Researcher: A phenylalanine surrounded by binder side chains marks this site on the helix-turn-helix conjugative transposon-like domain-containing protein from Dialister.

The target is: MTKEKFYEEERKLIEKAKGGDRKAMEDLMDRYEPLFRKLCAGETRMDWEDIRQDLAVSFLEGVRAFTPERGTYFPYYIRQRLYWEKVHLVERMMRRRSVELQSLAGIENIADESEGGRDHLEVLKEIAADLPLSKKERDLLSALLRGEKAADVRKAMNMSRASYYRLRARLFAALRKEKDRFWDMVK

The starting minibinder is: MSELLEEIKETLKEMSEIERKAAEILKEAIESGDEELTDKAWDAIKYIRAIKIILNIVKEQDIQDELN

Modelled complex:
Amino acid sequence: MTKEKFYEEERKLIEKAKGGDRKAMEDLMDRYEPLFRKLCAGETRMDWEDIRQDLAVSFLEGVRAFTPERGTYFPYYIRQRLYWEKVHLVERMMRRRSVELQSLAGIENIADESEGGRDHLEVLKEIAADLPLSKKERDLLSALLRGEKAADVRKAMNMSRASYYRLRARLFAALRKEKDRFWDMVK
Amino acid sequence: MSELLEEIKETLKEMSEIERKAAEILKEAIESGDEELTDKAWDAIKYIRAIKIILNIVKEQDIQDELN
């Protein structure tokens, strides 16, 4: 299937699903079953059925919230959304386990569970804003978080392909430095 | 180009190991009642996970660019 044909067919499914067509939503989810399996299979700290159910809810919310932008396509957007939702679920589970342990020890420190209704892209954007990036690196990151295609990003930033690859490598290096910072903390 | 992709994959593996260790620190901090360390460990886990998401996006963008 060509990218253009796949993209066009998917957009029709999304439009129908946004309008309440239950069959269209089911068909759309079926296209993403491998993604659900991949995300669920990598987690051992939570019940797989609970993870899958919550990811399915996030998928539905993602379909409803999705608005096509120039350079943005749904497969990229939805992968980002579901991965972030999995991160949130694991975080919430760990907080619940900590509350249970503290209750057994007579300690009161209740984790806040209110974040479950938030747009997870917004949470990711908030964390990304704290990263120590140059202006160009931050502009690139923002475009990537919006799901913009490389060609569109290069055009918008008036960059050659070579300059774009250099910028992407610098963004990676900045992210890698954050790894080194946390690596020292956990030794 | 394939060298950058491999470096991203290796970094993702390292980030996952850091995440696992941070989770153990979080558990120990909660059990000891150290609220400051608990908050710091949570913040670290959130940052690590956000960075992993961003790295996966960069990784996949690189693959898409090669196809076009």

Modeller: That is the target's Phe172, which both binder helices touch. All structures and binding effects here are computed predictions, not laboratory measurements.

Researcher: What happens with Glu7 to Lys and Lys46 to Gly in the binder?

Modeller: The calculation strongly disfavors this variant. Originally Glu7 rests against the target's Phe172, while Lys46 grazes its Glu115 and Ile127. No reliable complex emerges; glycine may destabilize the second helix, but the charge reversal could also matter.

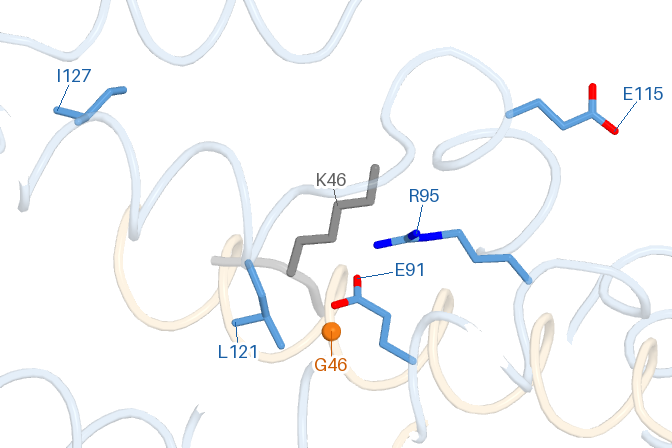
Lys46 to Gly, with the old side chain gray, the new residue orange, and target residues including Glu115 and Ile127 blue. Each close-up shows one of several predicted models, with close polar atoms joined by dashes; the text goes by what most predictions agree on, which may be fewer bonds.

Researcher: And Tyr47 to Phe with Arg49 to Lys?

Modeller: That pair is disfavored. Phe47 still meets the target's Ile127 and Phe182 but lacks the hydroxyl that hydrogen-bonds to its Asp130, a plausible cost. Position 49 makes only glancing contact either way.

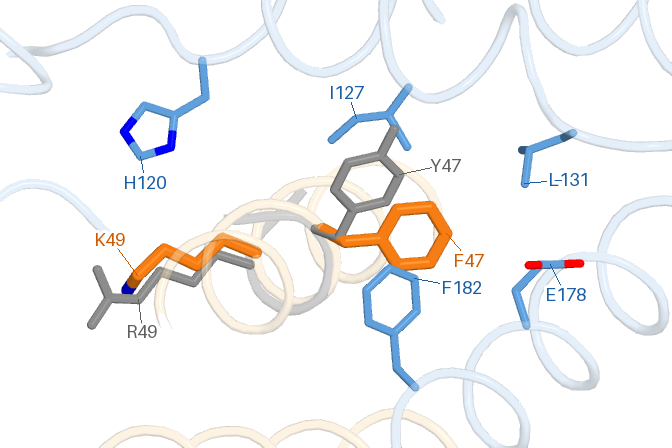
Tyr47 to Phe and Arg49 to Lys, with target Ile127, Glu178 and Phe182.

Researcher: What about Tyr47 to Met with Ala50 to Ile?

Modeller: It is also disfavored. Both original residues touch the target's Ile127, so losing the ring while enlarging its neighbor may spoil the fit. The variant's placement is too uncertain to tell.

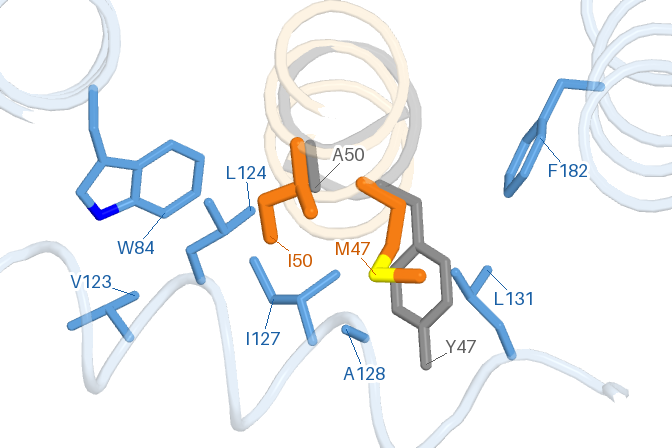
Tyr47 to Met and Ala50 to Ile, with target Leu124, Ile127 and Phe182.

Researcher: Glu17 to Leu and Glu35 to Asp?

Modeller: The calculation is essentially indifferent, so the starting design remains the current lead. Leucine lies against the target's Trp183 as glutamate does, and position 35 has no lasting contact in either form.

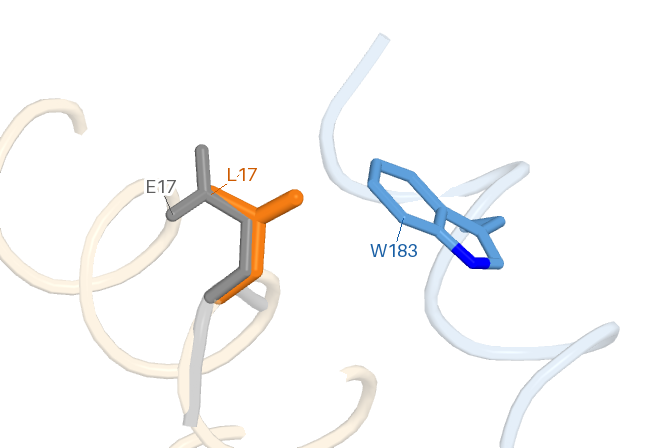
Glu17 to Leu, with target Trp183.

Researcher: How do Ile18 to Trp and Gln64 to Ile fare?

Modeller: They are disfavored. Ile18 fits among the target's Lys179, Phe182, Trp183 and Val186. Tryptophan loses Phe182 and Val186 as the binder shifts, suggesting it is too bulky. Position 64 stays clear of the target.

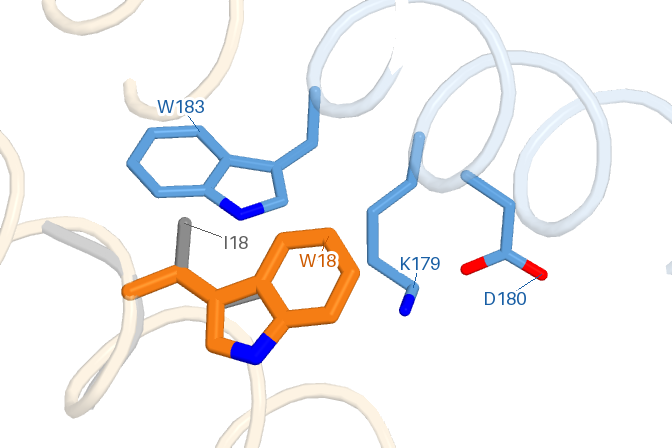
Ile18 to Trp, with target Lys179 and Trp183.

Researcher: And Ile18 to Phe with Asp65 to Trp?

Modeller: The calculation disfavors these too. Phe18 retains only the target's Trp183, while Trp65 gives up aspartate's hydrogen bond to target Tyr165 and merely brushes Arg161 and Arg168. Either loss could be responsible.

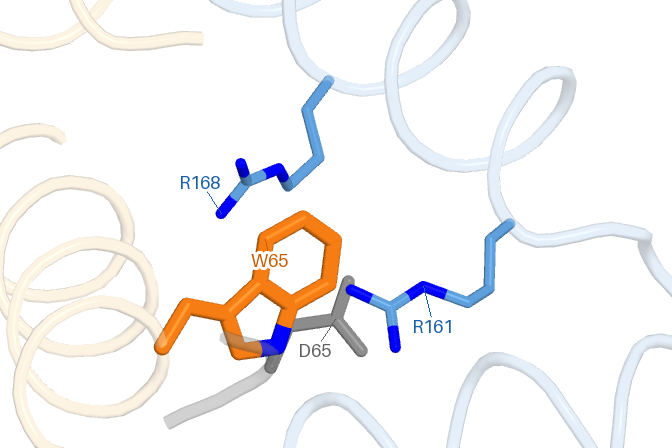
Asp65 to Trp, with target Arg161 and Arg168.

Researcher: Glu7 to Arg together with Glu14 to Val?

Modeller: That combination is strongly disfavored, with no dependable structure. Valine cannot keep Glu14's salt bridge to the target's Lys179. Position 7, beside target Phe172, again turns positive, which may suit this arginine- and lysine-rich helix poorly.

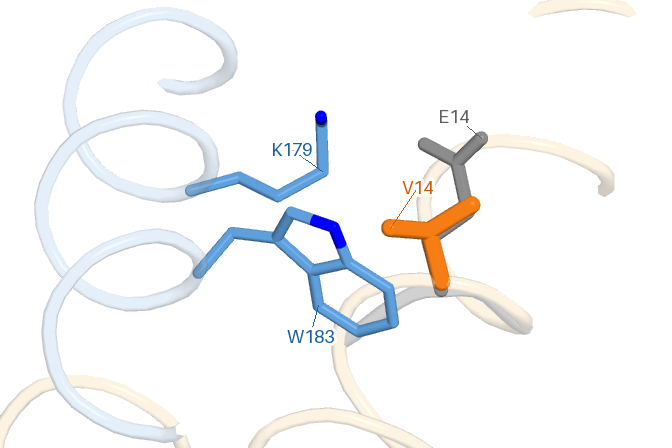
Glu14 to Val, with target Lys179 and Trp183.

Researcher: What comes of Val58 to Leu and Gln64 to Leu?

Modeller: The calculation favors them, and this variant becomes the current lead. Valine scarcely reaches the target's Leu144, Arg168 and Leu171; the longer leucine settles against these and Phe172. As the binder shifts, its Glu7 gains a salt bridge to target Arg176. Leu64 has no steady contact, so better filling at 58 is the likely explanation, though neither mutation appears alone.

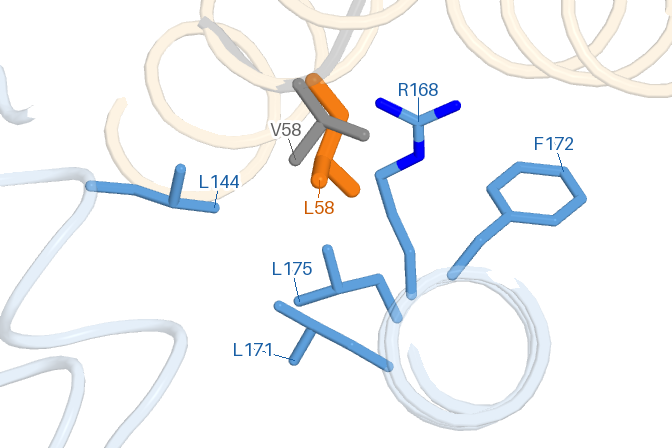
Val58 to Leu, with target Leu144, Arg168, Leu171 and Phe172.

Researcher: On that lead, what about Trp42 to Lys and Ile45 to Leu?

Modeller: Both carry forward, since the pair is favored. Position 42 trades the target's Val90 for Ile107, which previously unengaged position 45 also reaches. The binder's Lys46 joins them and forms a salt bridge with target Glu108. Engaging this patch may explain the gain.

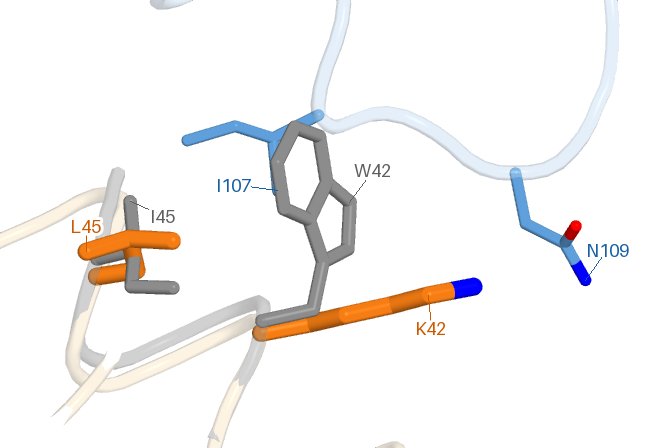
Trp42 to Lys and Ile45 to Leu, with target Ile107 and Asn109.

Researcher: Glu17 to Arg and Ile54 to Val?

Modeller: They are strongly disfavored by the calculation. Position 17 loses the target's Trp183. Val54 still touches target Leu141 and Leu175 but probably fills that hydrophobic space less well. The shifted binder also loses contacts with target Ile107 and Glu108.

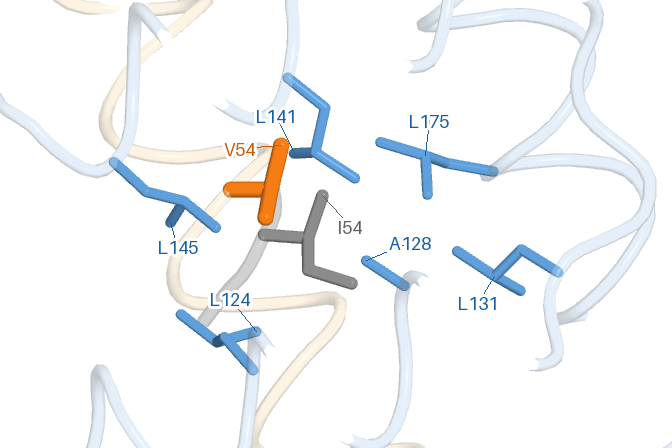
Ile54 to Val, with target Leu131, Leu141 and Leu175.

Researcher: How about Ile53 to Gln with Leu67 to Val?

Modeller: This variant is disfavored. Position 53 moves from the target's Glu100 to Leu124, and the shorter Val67 loses leucine's contacts with target Cys40, Ala41 and Trp48. Contacts with target Ile107 go too, so reduced nonpolar burial may be the cost.

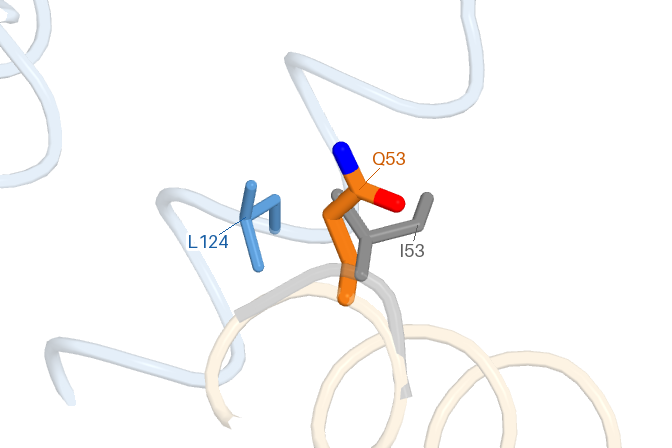
Ile53 to Gln, with target Leu124.

Researcher: And Lys46 to Asn with Ile53 to Tyr?

Modeller: The calculation disfavors the pair. Lys46 lies along the target's Leu104 and Ile107 and pairs with its Glu108; short, neutral asparagine only skims its Ile127. Tyr53, like glutamine, exchanges target Glu100 for Leu124, so either mutation could contribute.

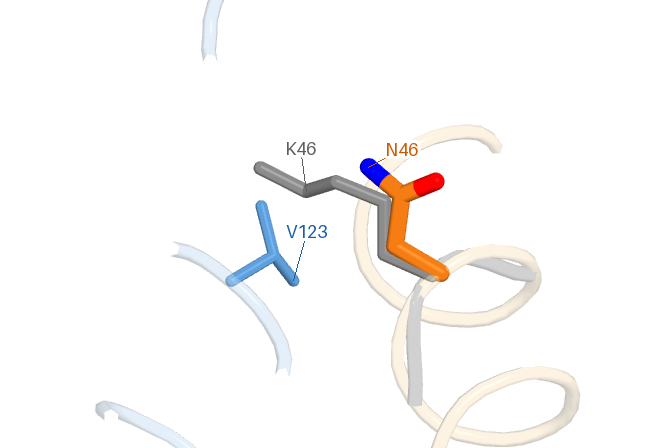
Lys46 to Asn, with target Val123.

Researcher: Leu58 to Arg and Lys59 to Asn?

Modeller: These are heavily disfavored, and the binder cannot be placed reliably. Arginine would bring charge to where leucine meets the target's Leu171 and Phe172, while asparagine would forfeit Lys59's salt bridge to target Asp47. Both are plausible penalties.

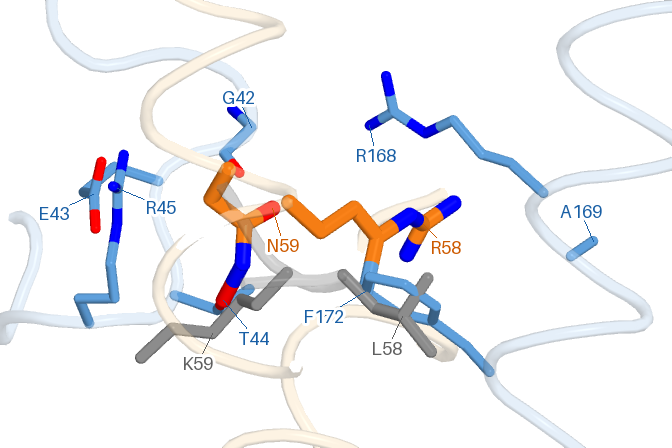
Leu58 to Arg and Lys59 to Asn, with target Glu43, Arg168 and Phe172.

Researcher: What do Ile54 to Met and Asp62 to Glu do?

Modeller: They are favored by the calculation and join the current lead. Methionine keeps the target's Leu141 and Leu175 and extends to its Ala128 and Leu131. Glu62 preserves the salt bridge to target Arg168, though without aspartate's close packing. Methionine's flexible reach seems the likelier benefit, but the pair leaves that unproven.

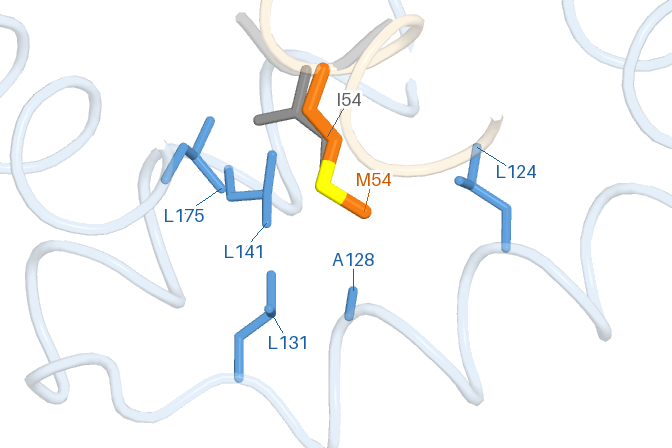
Ile54 to Met, with target Ala128, Leu131, Leu141 and Leu175.

Researcher: Lys40 to Leu with Asp65 to Tyr?

Modeller: The variant is disfavored. Position 40 gains a contact with the target's Met185, and Tyr65 reaches its Ala150, Arg161 and Tyr164 and hydrogen-bonds to its Arg154. However, Asp65's salt bridge to target Arg168 disappears, along with packing against target Tyr165, Glu43, Glu108 and Ala111. Those losses may outweigh the additions.

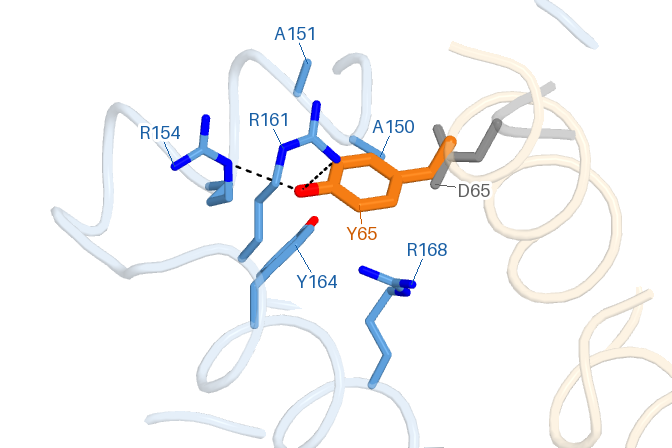
Asp65 to Tyr, with target Arg154, Arg161, Tyr164 and Arg168.

Researcher: What about Leu4 to Ser and Tyr47 to Glu?

Modeller: The calculation disfavors them. Leu4 sits against the target's Ala169 and Phe172, and Tyr47 against its Ile127 and Phe182. The variant docks differently, with Ser4 by target Leu104 and Glu47 hydrogen-bonded to target His120 but near the like-charged Asp119. The original side chains may help set the orientation.

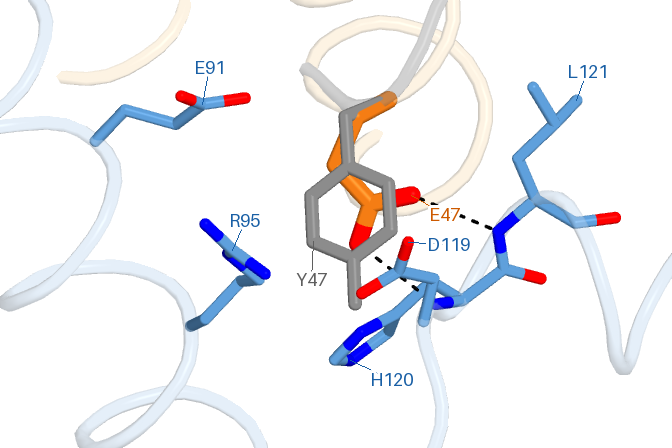
Tyr47 to Glu, with target Asp119, His120 and Leu121.

Researcher: And Thr11 to Phe with Ala22 to Leu?

Modeller: That pair is disfavored. Phe11 keeps the target's Phe172 and Arg176 and adds its Lys179, which the binder's Ile18 loses. Position 22 only grazes target Val186 either way. The contacts do not clearly explain this result.

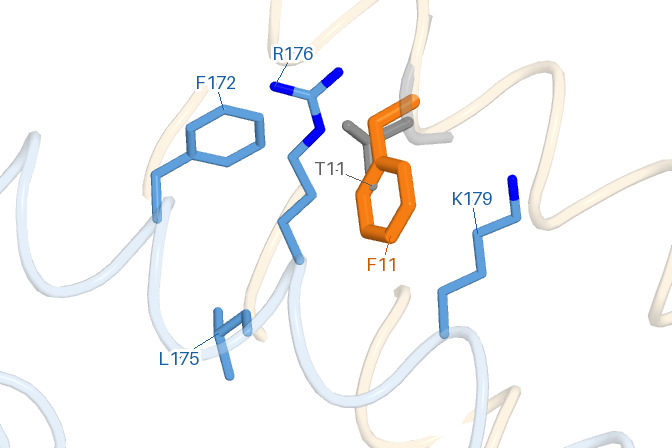
Thr11 to Phe, with target Phe172, Arg176 and Lys179.

Researcher: Which design comes out best overall?

Modeller: The one combining Trp42 to Lys, Ile45 to Leu, Ile54 to Met, Val58 to Leu, Asp62 to Glu and Gln64 to Leu. It is strongly favored over the start, and its interface is predicted with confidence.

Its sequence is: MSELLEEIKETLKEMSEIERKAAEILKEAIESGDEELTDKAKDALKYIRAIKIMLNILKEQEILDELN

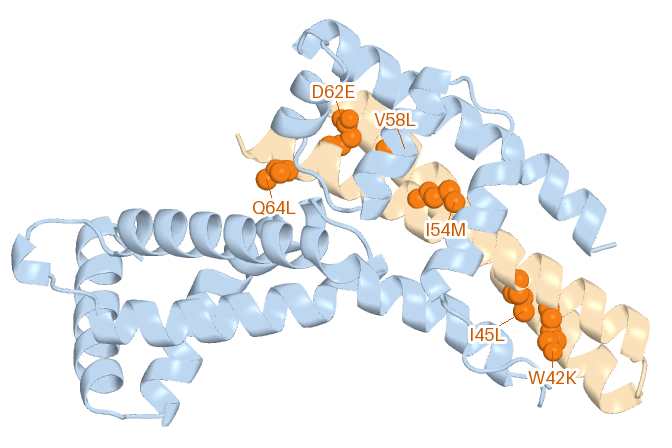
The final complex, with the target pale blue, the binder pale orange, and side chains that differ from the start as orange spheres.

Researcher: So what does this target want from a binder?

Modeller: Because the mutations come in pairs, individual preferences are inferences. The predictions favor a nonpolar core with enough reach: Met54 among the target's Leu131, Leu141 and Leu175, and Leu58 joining Leu4, Ile8 and Leu55 around target Phe172. They prefer tyrosine at binder position 47, against target Ile127 and Phe182, and aliphatic side chains at 18, 45, 53 and 67.

Around that core they favor complementary charges: the binder's Glu7 and Glu14 facing target Arg176 and Lys179, its Glu62 and Asp65 facing Arg168, and its Lys46 and Lys59 facing Glu108 and Asp47. They disfavor variants with large rings at binder positions 11, 18, 53 or 65, positive charge at 7 or 58, a smaller residue at 54, or neutral replacements for those salt bridges.